# Fitting an antibody to an acidic loop on a DUF6894 protein

An aspartate, the last of three in a row, marks a loop on the target, a DUF6894 domain-containing protein from an unclassified Mesorhizobium. The binder is an antibody Fv, numbered sequentially along each chain. Every structure and binding outcome here is computed, with nothing measured.

Target sequence: MNRYFFDVYNSDGQVLDDDGQFFESRDRARAEALRILHDIARDEMPDRDLVKLTVKVRSDGGAQMFEASLILTSGWSA

Starting antibody: VH: QVQLVQSGAEVKKPGSSVKVSCKASGYTERISAFHWVRQAPGQGLEWMGWIKAPFGSEQYNEKFKGRVTITADKSTSTAYMELSSLRSEDTAVYYCARNEKGYMYWGQGTTVTVSS VL: DIQMTQSPSSLSASVGDRVTITCKASQNINNNLAWYQQKPGKAPKSLISSASTLASGVPSRFSGSGSGTDFTLTISSLQPEDFATYFCQQRGSPPPTFGQGTKVEIK

Predicted starting complex, target first:
């Protein structure tokens, strides 16, 4: 079991994870990061044409080991 | 400062369930779990689990084996802890707490008494 | 689960005394150790995180040291308001676990 921290970044800034979470492998931590990214994307209602959401996974020693982003762009056709 | 206000004391019969609420208010810049910790009379502290409300992530102490369910309502900044199949040894003060930069900020506690 | 053993379980001391409380983990937790103060009828209050980092507003007479398995909380000059029970907590391995507590009484 190792501890991983899931930091969230959006257009307005960053929110750092103070608690972390224990997983048996880094692949499990990667899967959780992707789940978190989808979950916050569902709750982030865009009122603009470009939204970028990023989850960064840090190890217990502080080094980043994984990063994933979702990018939404939208616009009217005409 | 983060402030946590918990629901009031409860008296329950064995076999029933209890649901304690914890409302957070005040400033926070970091992702923070709602932790639940209990303290039986004259005893030490026992961690039950946590939920990270923004993500819906949760973890539990295996000791409780599915008797505990922790949920959150993001819109009200409120977490809930439900403990089912109550026994007399579940009589305790139940605390919620949040971790900010390694320091825990605790609610006032909710006394749950399980007696027949 | 990691067992946390505090020593002593209780002590009596005079105002001005140096008080030392130890906490031993059953396995290496690096510096993932916190200290709390709890007064009767109150919720715990954080004193120290990461073994040695003092929380904001905590008097400088409190200090923490140690790493690995052996940790110490020191009160350099005991004050009347320091009458309380003190707990350590490990956060290095799930589930986080607490020591059984050390009750400090003022003579």
């Amino acid at each position: 079991m190792n501890r991983y921290f899931f930091d969230v970044y959006n257009s307005d800034g960053q929110v750092l994870d103070d608690d972390g979470q224990f997983f048996e492998s880094r692949d499990r931590a990667r899967a959780e990061a992707l789940r978190i990214l989808h979950d916050i994307a569902r709750d982030e209602m865009p009122d603009r044409d470009l939204v970028k959401l990023t989850v960064k996974v840090r190890s217990d020693g502080g080094a980043q080991m994984f990063e994933a982003s979702l990018i939404l762009t939208s616009g009217w056709s005409a | 400062q983060v402030q946590l206000v918990q629901s009031g004391a409860e008296v329950k019969k064995p076999g029933s369930s209890v649901k304690v609420s914890c409302k957070a208010s005040g400033y926070t810049e970091r992702i923070s779990a709602f932790h639940w910790v209990r303290q039986a009379p004259g005893q030490g502290l026992e961690w039950m689990g946590w939920i990270k409300a923004p993500f819906g992530s949760e973890q539990y102490n295996e000791k409780f084996k599915g008797r505990v369910t922790i949920t959150a309502d993001k819109s009200t900044s409120t977490a809930y802890m439900e403990l089912s199949s109550l026994r007399s040894e579940d009589t305790a003060v139940y605390y919620c707490a949040r971790n900010e930069k390694g320091y825990m900020y605790w609610g006032q506690g909710t006394t749950v008494t399980v007696s027949s | 689960d990691i067992q946390m053993t505090q020593s002593p379980s209780s002590l009596s001391a005079s105002v001005g005394d140096r008080v030392t409380i130890t906490c031993k983990a059953s396995q290496n937790i690096n510096n993932n150790l916190a200290w709390y103060q709890q007064k009767p009828g109150k919720a715990p209050k954080s004193l120290i995180s990461s073994a040695s980092t003092l929380a904001s507003g905590v008097p400088s007479r409190f200090s923490g040291s140690g790493s690995g398995t052996d940790f110490t909380l020191t009160i350099s000059s005991l004050q009347p308001e320091d009458f309380a029970t003190y707990f350590c907590q490990q956060r290095g391995s799930p589930p986080p676990t607490f020591g059984q507590g050390t009750k400090v009484e003022i003579k």

The heavy chain initially meets target loop residues Asp17, Asp18 and Asp19, plus a hydrophobic patch spanning strand residues Val8 and Val15 and helix residues Ile36 and Ile40. The light chain reaches target Arg3 and Phe22. Each design is compared with the reference, the best design so far.

## Design 1

What do heavy-chain Ile31Ala and light-chain Pro94Asn predict for target engagement?

Result: Probably stronger engagement, making this the reference. In CDR-H1, Ala31 gives up isoleucine's packing on target Val8, Val15, Leu16 and Asp17. In CDR-L3, Asn94 rests on target Phe22 as proline did. Heavy-chain Phe55 gains target Phe6 and Asp17, so the smaller residue may let CDR-H2 settle differently.

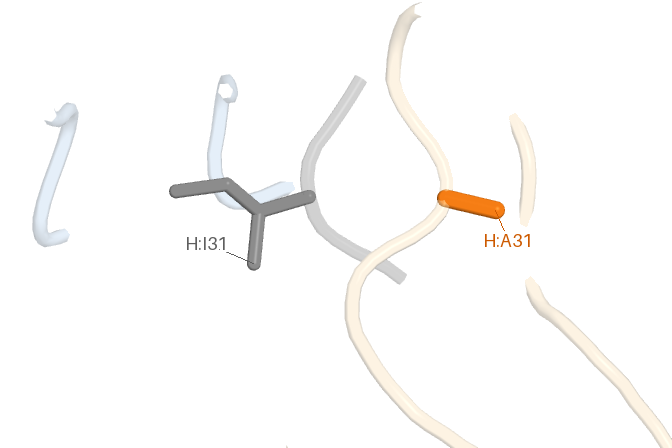
Heavy-chain Ile31Ala, old binder overlaid on the new pose, with the old side chain gray, the new orange and no target residue (blue in other close-ups) near enough to draw. Throughout, dashed lines are the polar contacts of just the one model drawn; the discussion ignores those that don't recur across predictions.

## Design 2

Do heavy-chain Ser32Gly, Phe55Pro and Gln59Pro improve, impair or maintain binding?

Result: They likely impair it greatly. Pro55 keeps a backbone hydrogen bond to target Arg35 but loses the ring's packing on target Phe6, Val8, Val15, Asp17 and Ile36, a plausible cause. Positions 32 and 59 contribute little contact either way.

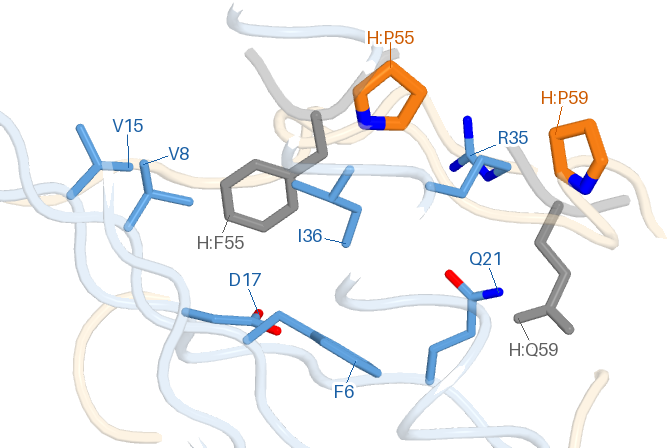
Heavy-chain Phe55Pro and Gln59Pro with target Phe6, Val8, Gln21 and Ile36.

## Design 3

Could heavy-chain Arg30Lys, Ser32Lys and Asn99Phe weaken the interaction?

Result: Yes, it is predicted to weaken sharply, and no reliable pose emerges. Arg30 had paired with target Asp18, and CDR-H3's Asn99 had hydrogen-bonded to target Asp18 and Asp19. Phenylalanine may be too bulky for that polar spot.

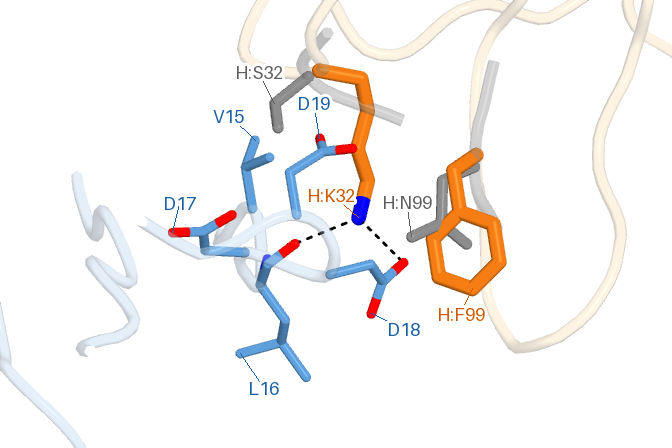
Heavy-chain Asn99Phe and Ser32Lys with target Asp17, Asp18 and Asp19.

## Design 4

Will heavy-chain Glu29Ser, Lys52Arg and Pro54Phe make binding worse?

Result: No, it is predicted to be better, and this becomes the reference. Arg52 keeps lysine's salt bridge to target Asp17 and bond to the Gly20 backbone, adding a hydrogen bond to target Gln21. Phe54 covers target Val8, Val15 and Ile40, where proline only grazed Ile40. Ser29 stays peripheral but removes an acid near an acidic surface. Any of these could help. Heavy-chain Arg30 also switches from target Asp18 to Glu44.

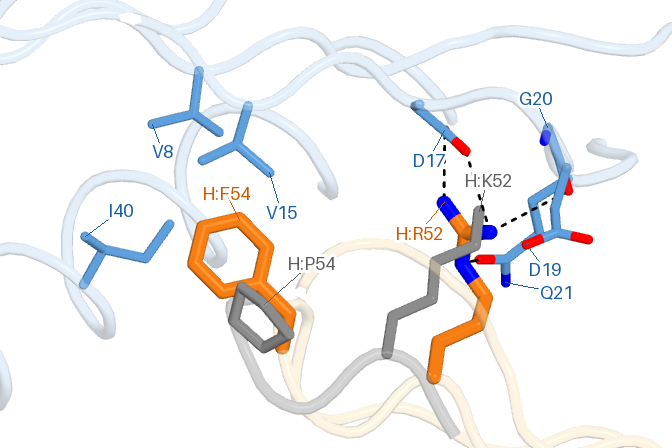
Heavy-chain Lys52Arg and Pro54Phe with target Val8, Val15, Asp17, Gln21 and Ile40.

## Design 5

How does a design with heavy-chain Gly56Ser and light-chain Asn32Pro and Gly92Asp compare with the reference?

Result: It probably underperforms by a wide margin. Asp92 lands near target Asp60, suggesting repulsion. Ser56 and Pro32 only skim the target, like their predecessors, though both restrict their loops' backbones.

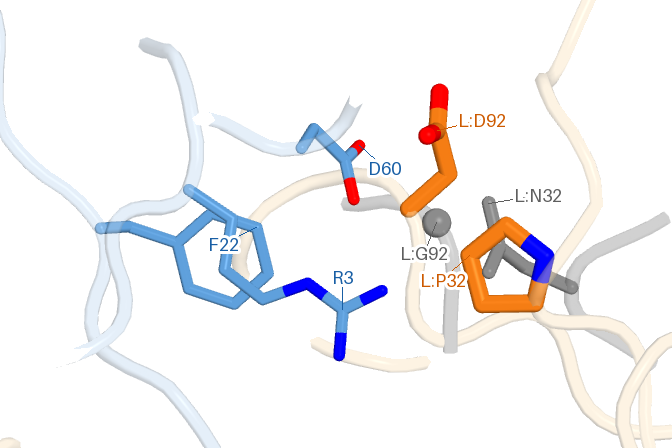
Light-chain Gly92Asp and Asn32Pro with target Arg3, Phe22 and Asp60.

## Design 6

What's the likely effect of heavy-chain Arg30Pro, Phe54Leu and Phe55Met?

Result: Likely a large loss in binding. Pro30 touches target Val15 but forfeits the Glu44 salt bridge, and Leu54 no longer reaches target Val8. Met55 keeps phenylalanine's partners, though a flexible chain may fill the space less well than a ring.

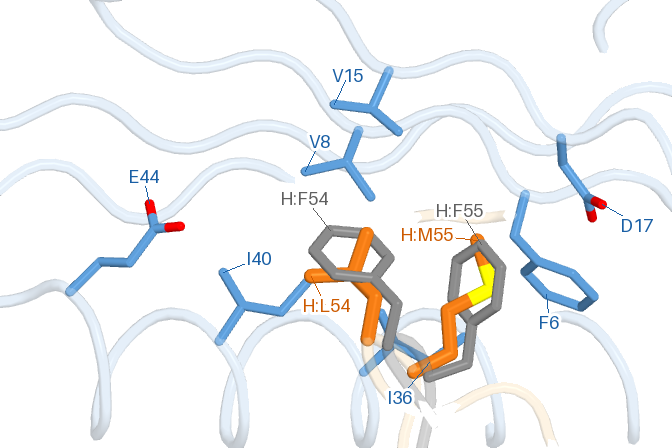
Heavy-chain Phe55Met and Phe54Leu with target Phe6, Val8, Val15, Ile36 and Ile40.

## Design 7

How should heavy-chain His35Pro and Lys101Gln change target engagement?

Result: Probably weaker engagement. Pro35 loses histidine's hydrogen bond to target Asp19, and Gln101 loses a backbone bond to target Asp18. Proline may also distort its strand, while glutamine removes a positive charge beside the acidic loop.

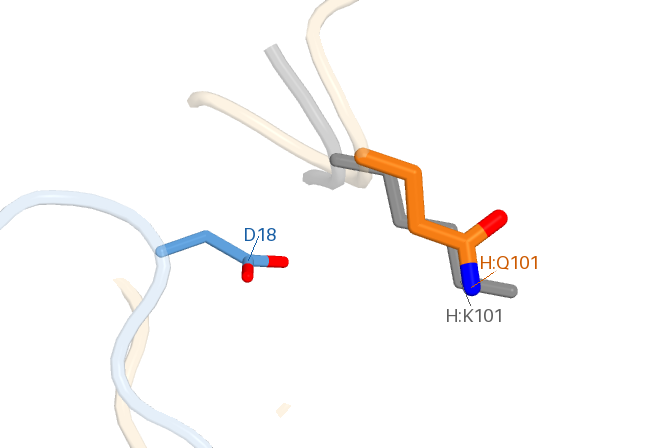
Heavy-chain Lys101Gln with target Asp18.

## Design 8

Is binding improved, impaired or maintained by heavy-chain Ala31Ser and Ser57Leu with light-chain Ser93Asn?

Result: Likely impaired. All three replace glancing contacts: Ser31 bonds to the target's Leu16 backbone, Leu57 lies against target Gln21 and Glu32, and Asn93 remains marginal. Heavy-chain Arg52 shifts its packing from target Gln21 to Gly20, but the contacts offer no clear explanation.

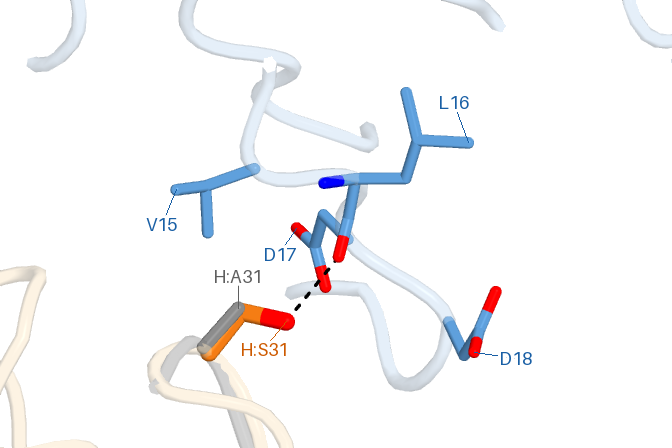
Heavy-chain Ala31Ser with target Val15, Leu16, Asp17 and Asp18.

## Design 9

Could heavy-chain Phe55Arg and light-chain Asn94Ile weaken the interaction?

Result: Yes, they likely weaken it greatly. Arg55 retains only target Ile36, and neighboring Phe54 loses its hold on the hydrophobic patch, suggesting a charge fits poorly here. Ile94 keeps target Phe22 and adds Met1.

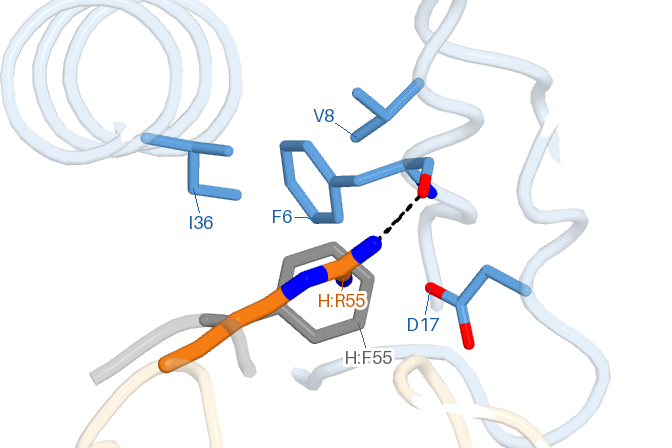
Heavy-chain Phe55Arg with target Phe6, Val8, Asp17 and Ile36.

## Design 10

Will the variant with heavy-chain Phe55Ile and light-chain Gly92Val and Asn94Gln bind worse?

Result: Yes, far worse by prediction, with no dependable pose. Branched isoleucine may not replace the ring against target Phe6 and Ile36, but the two CDR-L3 swaps near target Phe22 could also be responsible.

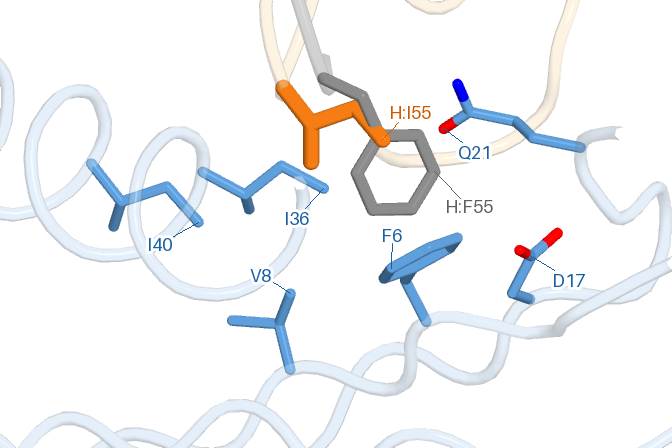
Heavy-chain Phe55Ile with target Phe6, Val8, Ile36 and Ile40.

## Design 11

How does a design with heavy-chain Tyr103Phe and light-chain Pro95Ser and Pro96Ser measure up?

Result: It probably outperforms the reference, and replaces it. None of these positions steadily touches the target, before or after. Removing two prolines may relax CDR-L3, where Asn94 now bonds to the target's Phe22 backbone. Heavy-chain Ser57 gains a bond to target Gln21. The heavy-chain His35 and Lys101 bonds disappear, so they seem dispensable.

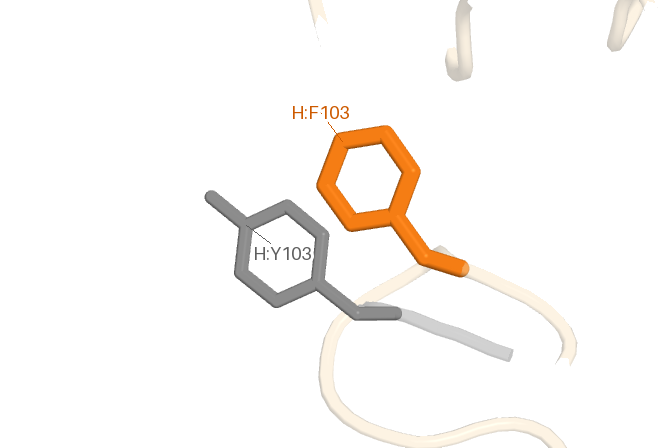
Heavy-chain Tyr103Phe, with no target residue near enough to draw.

## Design 12

What's the likely effect of heavy-chain Phe55Trp and light-chain Ser93Gly?

Result: Likely a loss in binding. Trp55 adds target Val8 and Ile40 to phenylalanine's contacts, but heavy-chain Arg52 and Ser57 lose their bonds to target Gln21. The larger ring may displace CDR-H2. Position 93 still only brushes target Phe22.

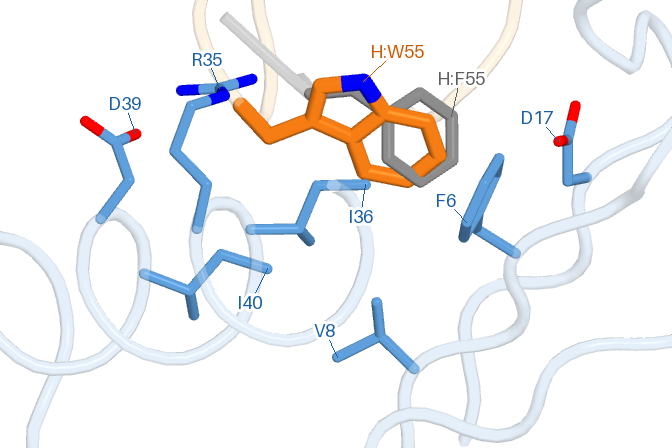
Heavy-chain Phe55Trp with target Phe6, Val8, Ile36 and Ile40.

## Design 13

What do heavy-chain Asn99Pro and light-chain Asn32Asp predict for target engagement?

Result: Probably no change, so the reference stays. Pro99 drops the hydrogen bond to target Asp19, while Asp32 in CDR-L1 turns a hydrogen bond with target Arg3 into a salt bridge. The effects may cancel, or both may be small.

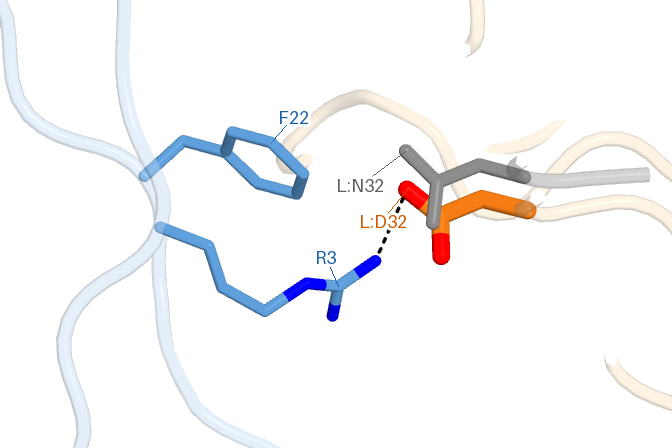
Light-chain Asn32Asp with target Arg3 and Phe22.

## Design 14

Do heavy-chain Arg52Glu and Phe54Tyr with light-chain Arg91Leu improve, impair or maintain binding?

Result: They likely impair it severely, leaving no trustworthy pose. Glu52 would face target Asp17 with a like charge, and Tyr54 would bring a hydroxyl to the hydrophobic patch. Arg91 had bonded to target Arg3 through its backbone, making leucine's effect unclear.

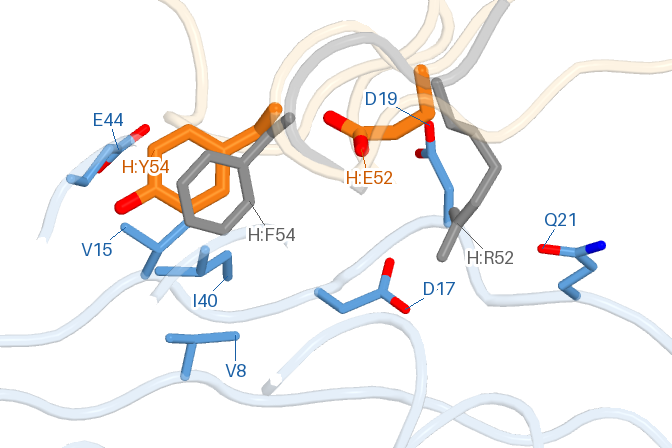
Heavy-chain Arg52Glu and Phe54Tyr, overlaid on the earlier pose, with target Val8, Val15, Asp17 and Gln21.

## Design 15

Could heavy-chain Phe55Leu with light-chain Gly92Phe and Ser93Trp weaken the interaction?

Result: Yes, they likely weaken it. Leu55 keeps target Ile36 but loses Phe6 and Asp17. Phe92 and Trp93 gain packing on target Phe22 and Met1 respectively, apparently without compensating.

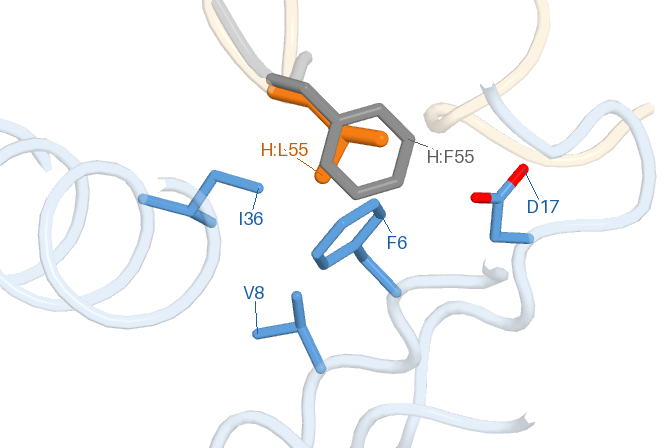
Heavy-chain Phe55Leu with target Phe6, Val8, Asp17 and Ile36.

## Design 16

Will heavy-chain Ala31Tyr and light-chain Asn94Val make binding worse?

Result: Yes, it is predicted to be worse. Tyr31 reaches much further than alanine, covering target Val8, Val15 and Ile40 and bonding to Asn10 and Glu44. However, Val94 loses the bond to the target's Phe22 backbone, and heavy-chain Arg52 loses its bond to target Gly20. Tyrosine may crowd the patch heavy-chain Phe54 already occupies.

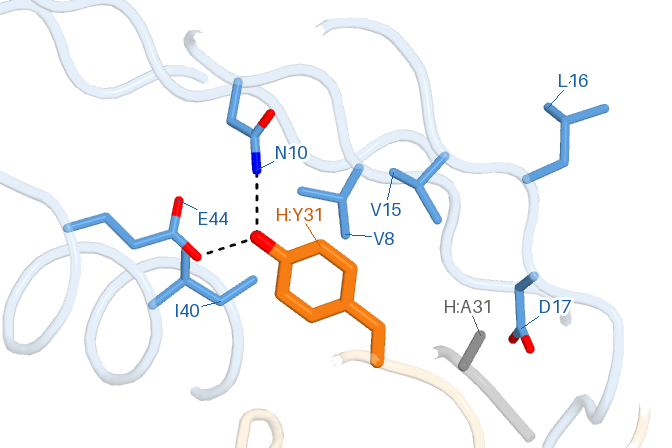
Heavy-chain Ala31Tyr with target Val8, Asn10, Val15, Ile40 and Glu44.

## Design 17

How does a design with heavy-chain Ser32Ile, Phe54Asp and Asn99Trp compare with the reference?

Result: It probably underperforms substantially. Asp54 abandons the ring's packing and puts a charge beside a greasy surface, a likely penalty. Trp99 trades the target Asp19 bond for packing and a bond to the Asp18 backbone. Ile32 makes no lasting contact, and heavy-chain Arg30 loses its salt bridge.

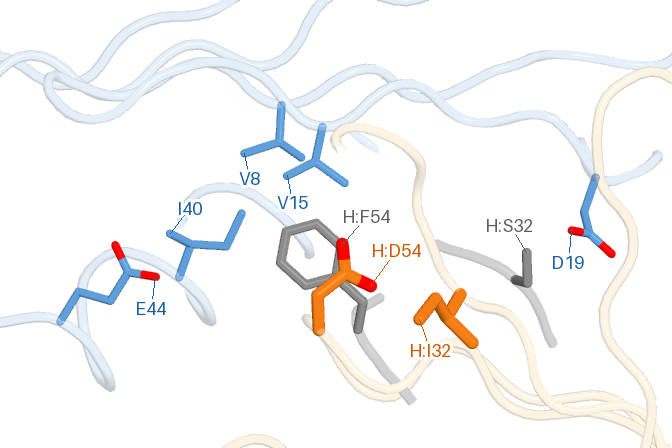
Heavy-chain Phe54Asp and Ser32Ile with target Val8, Val15, Asp19 and Ile40.

## Design 18

What's the likely effect of heavy-chain Ala33Arg, Gly56Asn and Lys101Thr?

Result: Likely a large loss in binding. Arg33 adds a salt bridge to target Asp19, Thr101 gains a backbone bond to target Asp18, and Asn56 skims the target helix. Meanwhile heavy-chain Arg52, Phe54 and Phe55 each lose a packing partner, hinting that added bulk unsettles CDR-H2.

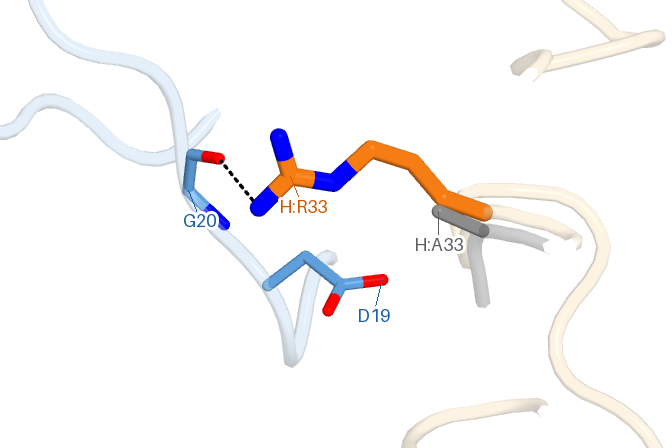
Heavy-chain Ala33Arg with target Asp19 and Gly20.

## What this target wants

Design 11 is the overall best, predicted to bind far better than the start, with a confidently modelled interface. It carries heavy-chain Glu29Ser, Ile31Ala, Lys52Arg, Pro54Phe and Tyr103Phe, and light-chain Pro94Asn, Pro95Ser and Pro96Ser.

Final antibody: VH: QVQLVQSGAEVKKPGSSVKVSCKASGYTSRASAFHWVRQAPGQGLEWMGWIRAFFGSEQYNEKFKGRVTITADKSTSTAYMELSSLRSEDTAVYYCARNEKGFMYWGQGTTVTVSS VL: DIQMTQSPSSLSASVGDRVTITCKASQNINNNLAWYQQKPGKAPKSLISSASTLASGVPSRFSGSGSGTDFTLTISSLQPEDFATYFCQQRGSNSSTFGQGTKVEIK

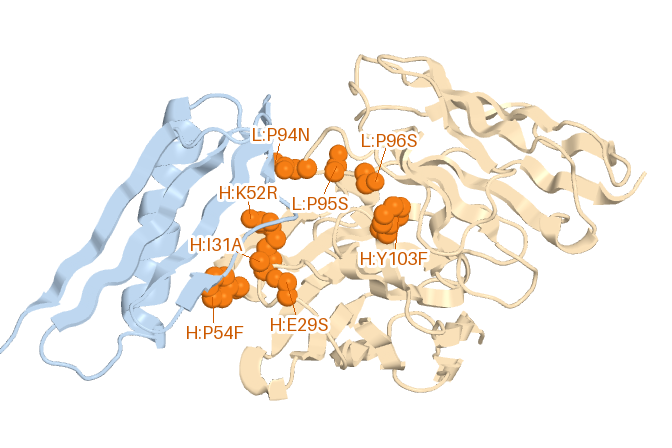
The final complex, target pale blue and binder pale orange, with side chains that differ from the start as orange spheres.

Because swaps came in groups, individual credit is uncertain. The predictions favor a CDR-H2 core: phenylalanine at heavy-chain 54 over target Val8, Val15 and Ile40, another at 55 against target Phe6 and Ile36, and arginine at 52 linking target Asp17, Gly20 and Gln21. Every design replacing either phenylalanine is predicted to bind worse.

Around this core, they favor heavy-chain Arg30 near target Glu44, small residues at heavy-chain 31 and 33, and glycine at 56. On the light chain, they favor asparagine at 94 by target Phe22, serines at 95 and 96, and asparagine or perhaps aspartate at 32 facing target Arg3.

They disfavor charges on the hydrophobic patch, acids facing target aspartates, bulky rings at heavy-chain 99, and extra contacts that come at the expense of CDR-H2's fit.